Q: How does a binder grip a site that mixes arginines and glutamates with broad aromatic side chains? The target is a DUF4406 domain-containing protein from Alicyclobacillus, and the binder is a nanobody.

Target: MKCIYLSGPMTGLPHGNRPAFLEAAQSLRARGFRVINPAEYGSPEDDWYAAMRRDIRMLMDADAVVTLPGWERSRGARLEVYVACQLNMPVYTLTACLRAAEEDLAKAPAIQLSLEL

Starting binder: DVQLVESGGGLVQPGGSLRLSCVASGFTFSKYDMGWVRQAPGKGLEWVSDILPNGFLVYADSVKGRFAISRDNAKNTLYLQMNRLKPEDTAVYYCARHSDGPSDDVLDDIDIAGQGTQVTVSS

Computed backbone of the complex, before any changes:
């Protein structure tokens, strides 16, 4: 059973974007994934630095990262994706993950981290 | 004085290319997250792309695969190569420097932007 960490924007969105996180977690769990959902452990009013430390600890327990829409403009999600890529953890979009069964997920296109050379 | 000066905008046909430049002065360019935002007529500000000091490049979904951001730290210059341009890309494009603040949304942490350069994609 693959354990997936959800990464996406929270701070500054309505309700801390919790409905999007909870819906994604529910959909992924229904497909047999174990999901670490940081929105289940925090509040949108948490200090950003404290929340990030907590979330990075949880990220370290996952096998892969799944990104929600909008992650690219979230500083927290960018950091989580960067760490995952540097630690050779696969990163998938939510759409790609939802279209794949667990076995098919290994074949799904992963996000490629673009670095300036 | 901190200054960002954009250039390279213009009128181009759909499917065409443009290269935007942004010359920075008055700060240590290489230490800042830098990027591009745009504003279409009658619309709000839309984030386009950023390049981080660690080399990480990020793009909005609407431009992935078509736009390429880069920076030349020796010249204090930020670039945006725009290929396969669409009418929906018509906007004023702003070069932006991001602050180091606690805001998670990068649009909320722009502390300096240039005056912008117009890109028009039209037949």
């Amino acid at each position: 059973m693959k354990c997936i960490y959800l990464s996406g924007p929270m701070t500054g969105l309505p309700h801390g974007n919790r409905p999007a996180f909870l819906e994604a977690a529910q959909s992924l769990r229904a497909r047999g994934f174990r999901v670490i959902n940081p929105a289940e452990y925090g509040s949108p009013e948490d200090d950003w630095y404290a929340a990030m430390r907590r979330d990075i600890r949880m990220l370290m327990d996952a096998d892969a990262v799944v990104t929600l829409p909008g992650w690219e403009r979230s500083r927290g999600a960018r950091l989580e994706v960067y760490v995952a890529c540097q630690l050779n953890m696969p990163v998938y979009t939510l759409t790609a993950c939802l279209r794949a069964a667990e076995e098919d997920l290994a074949k799904a296109p992963a996000i490629q981290l673009s670095l300036e050379l | 004085d901190v200054q960002l000066v954009e250039s390279g905008g213009g009128l181009v046909q759909p499917g065409g290319s443009l290269r935007l430049s942004c010359v920075a002065s008055g700060f240590t360019f290489s230490k800042y997250d830098m990027g591009w935002v745009r504003q279409a007529p009658g619309k709000g500000l839309e984030w386009v792309s950023d390049i981080l000091p660690n080399g990480f490049l990020v793009y909005a979904d609407s431009v992935k695969g078509r736009f390429a951001i880069s920076r030349d730290n020796a010249k204090n210059t930020l670039y945006l190569q725009m290929n396969r341009l669409k009418p929906e890309d018509t906007a004023v494009y702003y070069c932006a420097r991001h602050s180091d603040g606690p805001s998670d949304d990068v649009l909320d942490d722009i502390d300096i932007a240039g005056q912008g350069t117009q890109v028009t994609v039209s037949s």

A: It has to cover nonpolar surface while supplying partners for the charged and polar groups it shields from water. The site centers on target W71, E72, R73, S74, R75 and R78, with W48, Y49, Y82 and the target's C-terminal tail also involved. Numbering is sequential along each chain and follows no antibody scheme. All structures here are computed, and each outcome comes from comparing predicted interfaces rather than from measurement.

Q: Call the best design so far the template. The first trial is S103T, where the binder's serine has a backbone hydrogen bond with target R75. Is binding preserved, improved or reduced?

A: Preserved, in the prediction, so the template stays. Threonine keeps the bond, which plausibly depends little on the side chain.

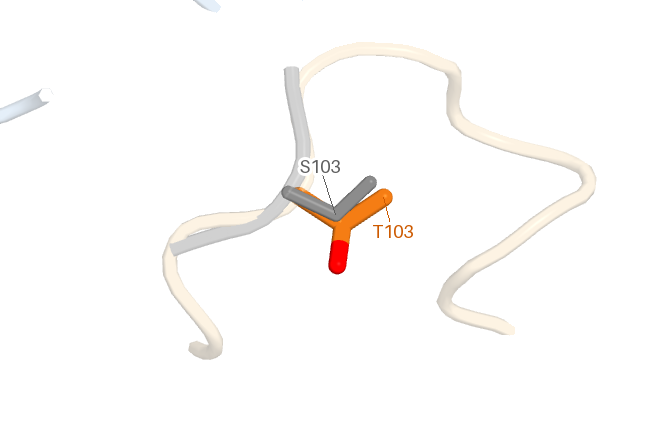
The S103T site, with the old side chain gray and the new one orange; target residues, blue in close-ups, are too distant to appear here. The close-ups each come from a single predicted structure, whose polar contacts are dashed; the text follows the consensus of the predictions, so the two can differ.

Q: Binder D109 only grazes target R75. Rank D109S against the template: which binds more strongly?

A: The variant is predicted to be stronger and becomes the template. Serine also just grazes R75, while binder P102 gains contact with target W48 and binder D104 loses target T11. Removing a charge from an acidic loop may ease internal repulsion, but the contacts offer no clear explanation.

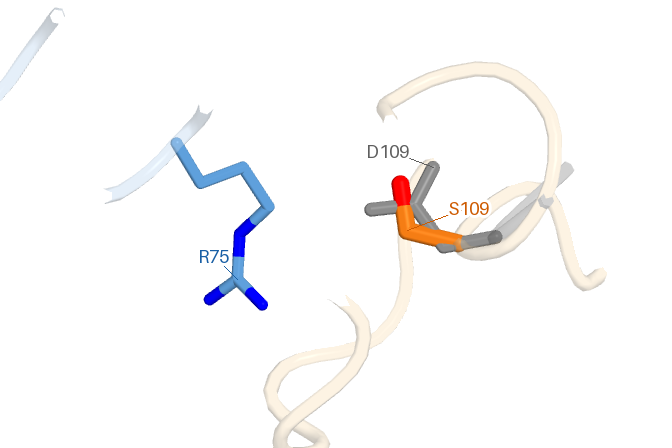
Binder mutation D109S beside target R75.

Q: Binder V58 rests against target W71 and R78. Does V58I help or hurt?

A: Neither, as modelled. Isoleucine keeps R78 and trades W71 for target E72, while binder P102 loses target W48. The extra carbon seems to shift the packing without improving it.

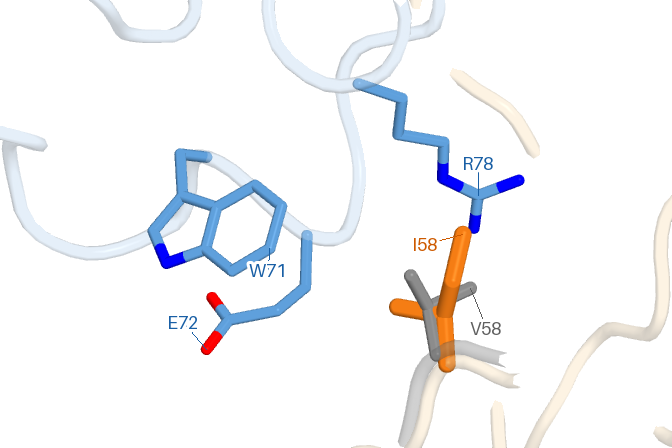
V58I with target W71, E72 and R78.

Q: Binder V106 lies against target R73 and R78, and its backbone hydrogen-bonds to that of R73. Will V106E let the binder engage more strongly?

A: No, predicted binding is far weaker. No reliable bound arrangement emerges, so the new contacts are unknown. Despite the nearby arginines, this spot may be too enclosed for a carboxylate.

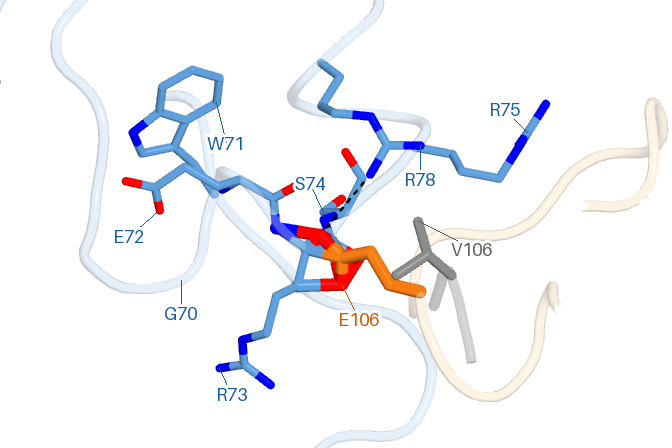
V106E amid target residues including R73, R75 and R78.

Q: Binder L57 touches S114 in the target's tail and pairs with it backbone to backbone. Is L57I harmful or helpful?

A: Neither, the prediction suggests. Isoleucine loses the hydrogen bond and only brushes target S114 and E116. Binder D104 regains target T11, and binder P102 loses target W48. This link to the tail may contribute little.

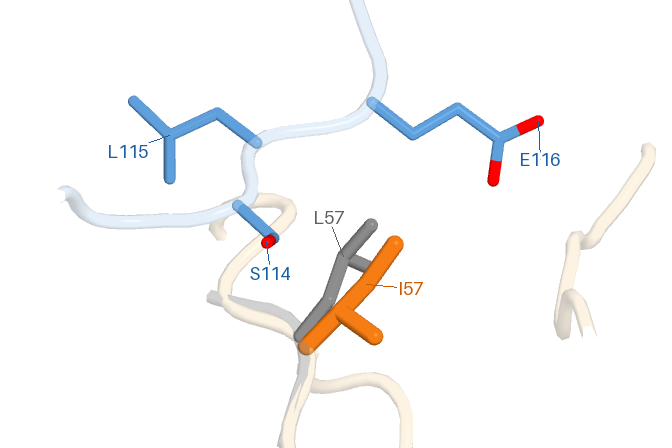
L57I alongside target S114, L115 and E116.

Q: Binder P102 sits against target W48 and Y49. Is binding preserved, improved or reduced following P102A?

A: Predicted binding is preserved. Alanine touches both aromatics, and binder D33 gains a salt bridge to target R75. A small nonpolar group seems sufficient, even without proline's rigid ring.

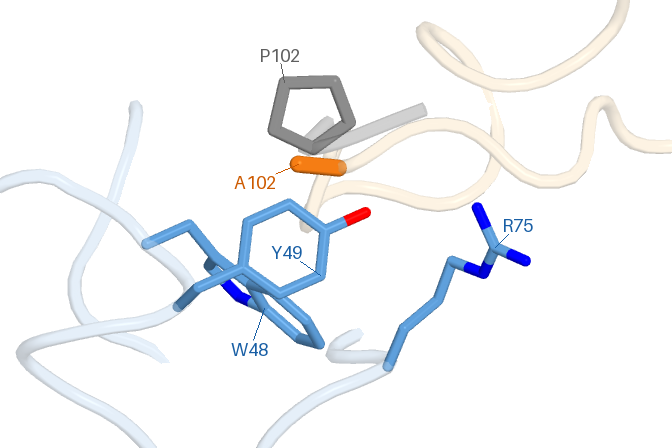
P102A with target W48, Y49 and R75.

Q: Binder L107 makes only glancing contact with target R73. Which binds more strongly, L107D or the template?

A: The template, by a wide predicted margin. The variant cannot be placed on the target with confidence. So slight a contact hardly explains this; perhaps leucine supports the shape of its loop, which another negative charge would disturb.

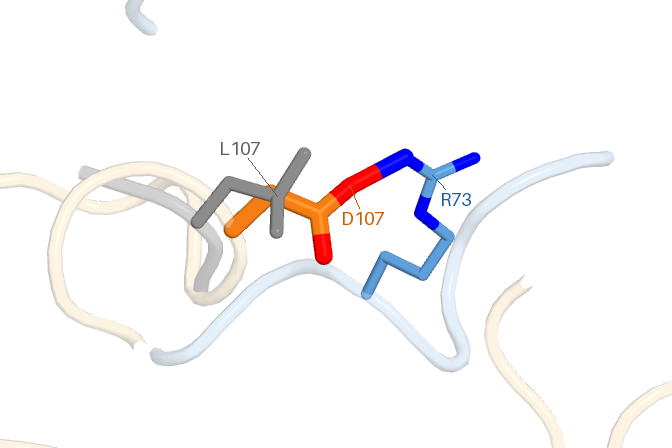
L107D near target R73.

Q: Back to binder V106, with its backbone bond to target R73 and its packing against R73 and R78. Does V106W help or hurt?

A: It hurts badly in the prediction. There is no trustworthy complex to inspect, but the indole ring is probably too large for the space valine fills.

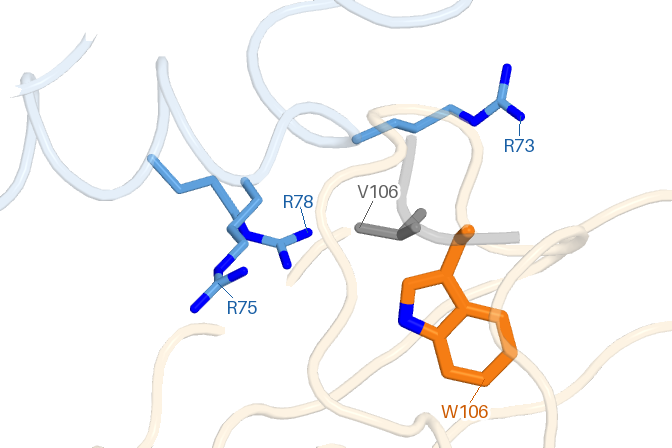
V106W with target R73, R75 and R78.

Q: V106I adds just one carbon to that same valine beside target R73 and R78. Will it let the binder engage more strongly?

A: No, less strongly, as computed. Isoleucine retains valine's contacts and also reaches target R75, while binder P102 loses target W48. Even a little extra bulk may nudge the loop out of its best position.

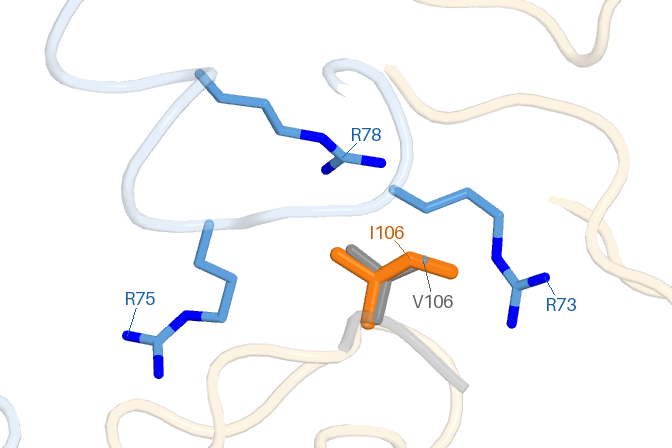
V106I with target R73, R75 and R78.

Q: Binder D50 both packs against target R78 and forms a salt bridge with it. Is D50E harmful or helpful?

A: Harmful, according to the prediction. Glutamate keeps the salt bridge but loses the packing, and binder P102 again loses target W48. Since the charge is unchanged, the shorter aspartate probably just fits the arginine better.

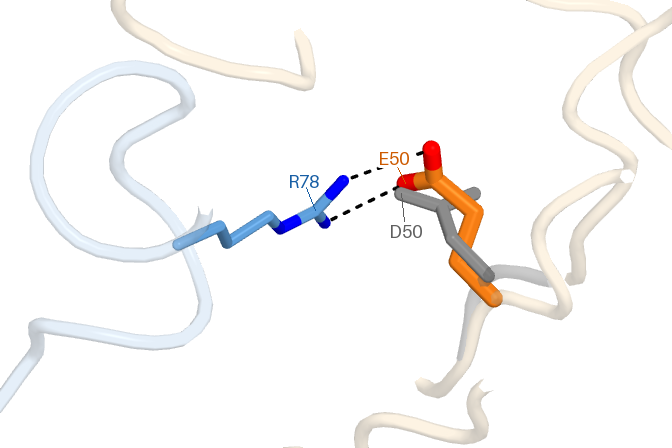
D50E beside target R78.

Q: Binder N54 leans on target Y82. Does N54I preserve, improve or reduce binding?

A: It preserves predicted binding. Isoleucine meets the same ring, while binder P102 loses target W48. A more hydrophobic partner for Y82 apparently offers no net advantage.

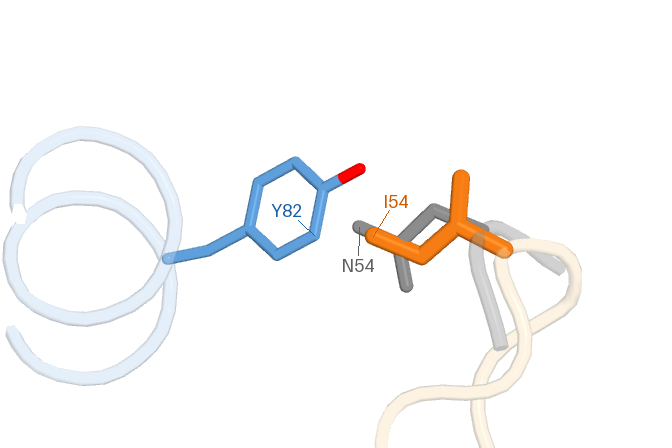
N54I beside target Y82.

Q: L57D puts a charge where the binder's leucine touches target S114 and bonds to its backbone. How does it rank against the template?

A: They look equivalent as modelled. Aspartate scarcely reaches S114, and the backbone bond disappears, as does that between binder G55 and target E116. New links may compensate: a salt bridge from binder D33 to target R75, and a hydrogen bond from binder N54 to target Y82.

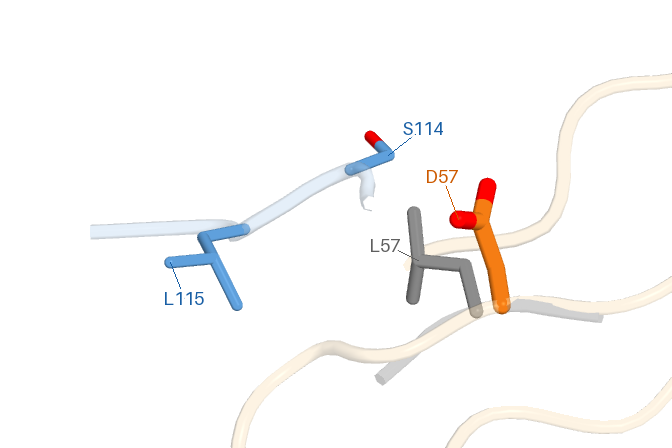
L57D alongside target S114 and L115.

Q: Binder F56 nestles among target W71, R78, Y82 and L113. Does F56M help or hurt?

A: It helps predicted binding, and joins D109S in the template. Methionine keeps W71, R78 and L113 but drops Y82, and binder P102 loses target W48. The contacts alone do not explain the gain; a flexible nonpolar chain may settle into this patch more comfortably than a rigid ring.

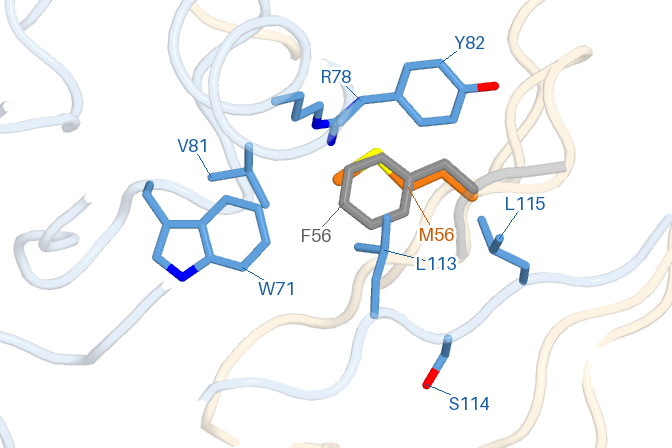
F56M among target residues including W71, R78, V81, Y82 and L113.

Q: Binder P53 has no consistent contact with the target. Will P53T make the binder engage more strongly?

A: No, about as strongly, by prediction. Threonine has no lasting contact either. Elsewhere, binder L52 meets target R78 and binder D105 forms a salt bridge with target R73, while binder L57 loses target E116. These shifts seem to amount to little.

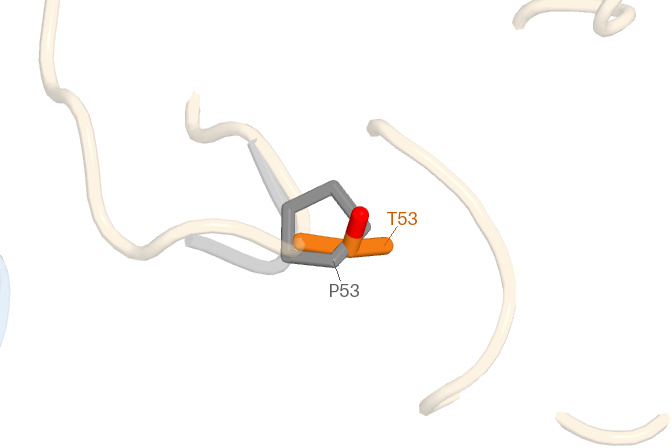
The P53T site, with no target residue near enough to draw.

Q: Binder Y59 lightly brushes target E72. Is Y59H harmful or helpful?

A: Neither, on the computed evidence. Histidine stays just as peripheral, which probably explains the tolerance. Binder D33 and S99 gain links to target R75 and binder P102 regains target W48, while binder D100 loses its bond to target Y49.

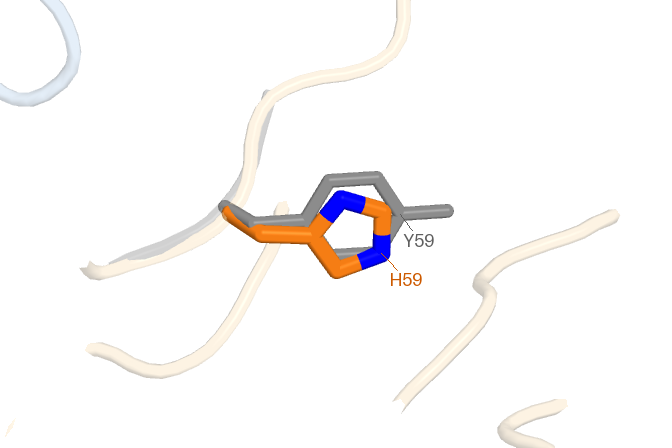
The Y59H site, with no target residue close enough to show.

Q: In the current template, binder V106 packs against target R73 and shares a backbone bond with it. Is binding preserved, improved or reduced following V106D?

A: Greatly reduced, in the prediction. Aspartate forms a salt bridge with target R78 but gives up both interactions with R73. Binder S103 and D104 lose hydrogen bonds to target R75 and W48 respectively, and binder V58 leaves target W71, though binder L52 and P102 gain packing. The new charge pair apparently cannot make up for a poorly seated loop.

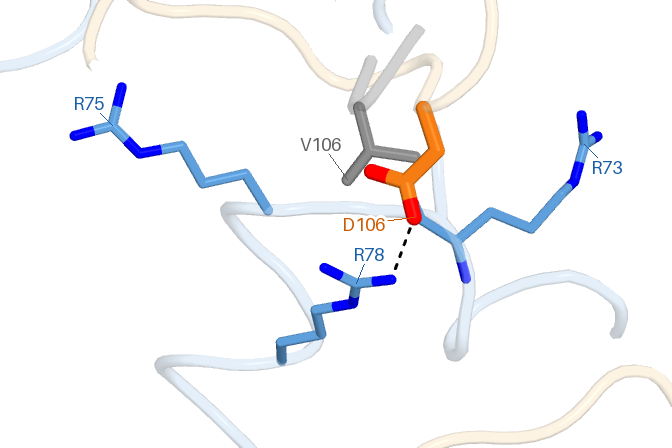
V106D with target R73, R75 and R78.

Q: Binder D100 has a backbone hydrogen bond with target Y49. Rank D100Q against the template: which binds more strongly?

A: The variant is predicted to, so D100Q is carried forward with D109S+F56M. Glutamine only skims target Y49 and R75. However, R75 gains a salt bridge with binder D33 and a backbone bond with binder S99, while losing one with binder G101. Binder V58 also meets target R78. The benefit may be indirect, through a loop that arranges itself better around R75.

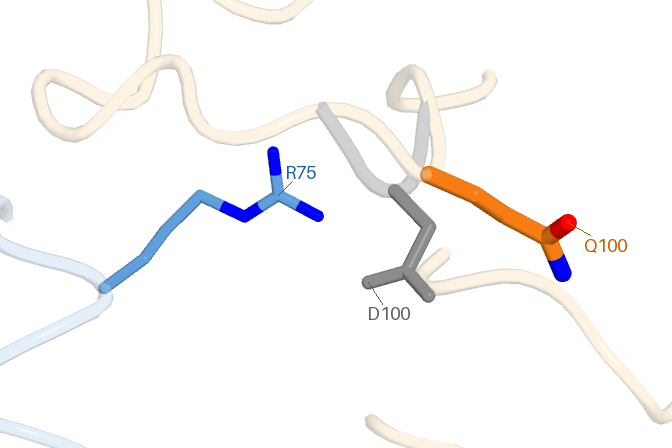
D100Q near target R75.

Q: On this template, binder P53 still makes no regular target contact. Will P53T strengthen engagement here?

A: No, expected binding is about the same, and proline stays. Threonine again finds no stable partner. Target R75 exchanges its salt bridge with binder D33 for a backbone bond with binder G101, possibly an even trade.

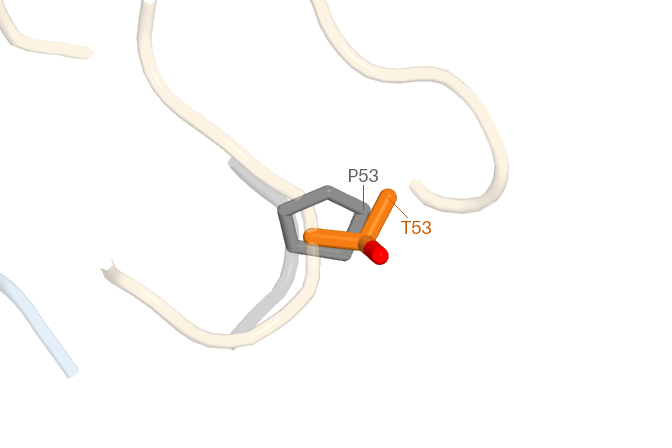
P53T, with no target residue within drawing distance.

Q: Binder Q100 sits at the fringe of target Y49 and R75. Is Q100Y harmful or helpful?

A: Very harmful, the prediction indicates. Tyrosine packs against R75, which loses its links to binder D33 and S99 and regains binder G101. Target R78 touches binder V106 in place of V58. The ring may disrupt the polar contacts around R75, although losing the D33 bridge is tolerated with P53T.

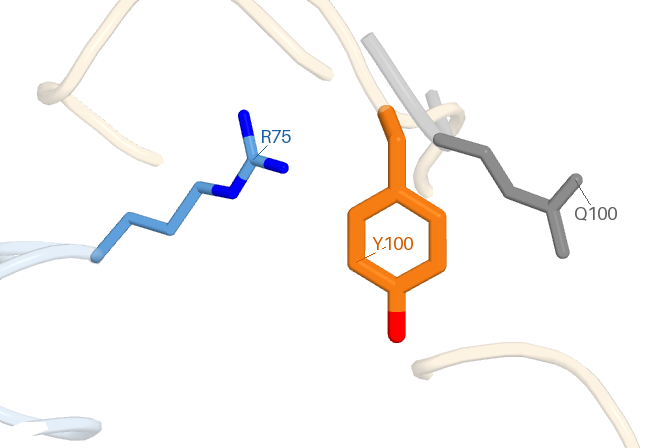
Q100Y near target R75.

Q: Which design ranks best overall?

A: The one carrying D109S+F56M+D100Q. Its predicted binding is far better than that of the starting design, and its interface is modelled with confidence.

Final binder: DVQLVESGGGLVQPGGSLRLSCVASGFTFSKYDMGWVRQAPGKGLEWVSDILPNGMLVYADSVKGRFAISRDNAKNTLYLQMNRLKPEDTAVYYCARHSQGPSDDVLDSIDIAGQGTQVTVSS

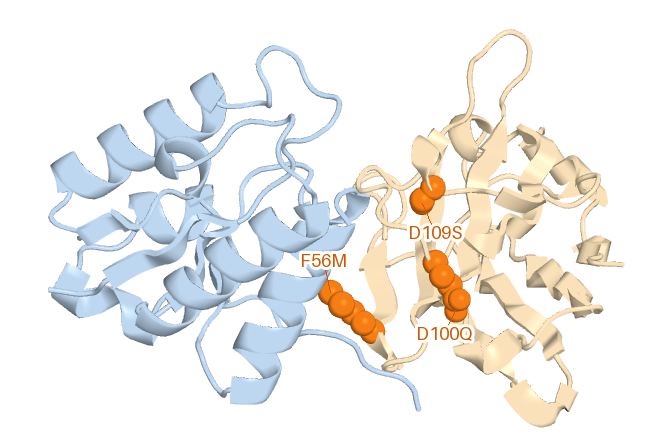
The whole final complex, with the target pale blue, the binder pale orange and the side chains that differ from the start as orange spheres.

Q: What does this target want from a binder?

A: The predictions favor a loop fitted closely to the target stretch from R73 to G76. Binder S99, S103, D104 and V106 make backbone hydrogen bonds there, and D104, which no trial varies, also bonds to target W48 and S74. Binder position 106 does best with compact, nonpolar valine: isoleucine is worse, and tryptophan or either acid is far worse. Leucine is strongly preferred to aspartate at binder 107, despite making little direct contact.

Next to that loop, the predictions favor a short acid at binder 50 to pair with target R78, and a flexible hydrophobic residue at binder 56. In the final complex, that methionine touches target W71, R78, V81, Y82 and L113. Near target R75, neutral polar side chains do best, with glutamine at binder 100 and serine at 109. Binder positions 53, 54, 57, 58, 59, 102 and 103 tolerate the substitutions tried without benefiting.

The things to avoid are extra bulk at binder 106, a large aromatic like tyrosine at 100, and acids added to the loop merely because the target has arginines nearby. In these predictions, an acid helps only where its length and surroundings suit it.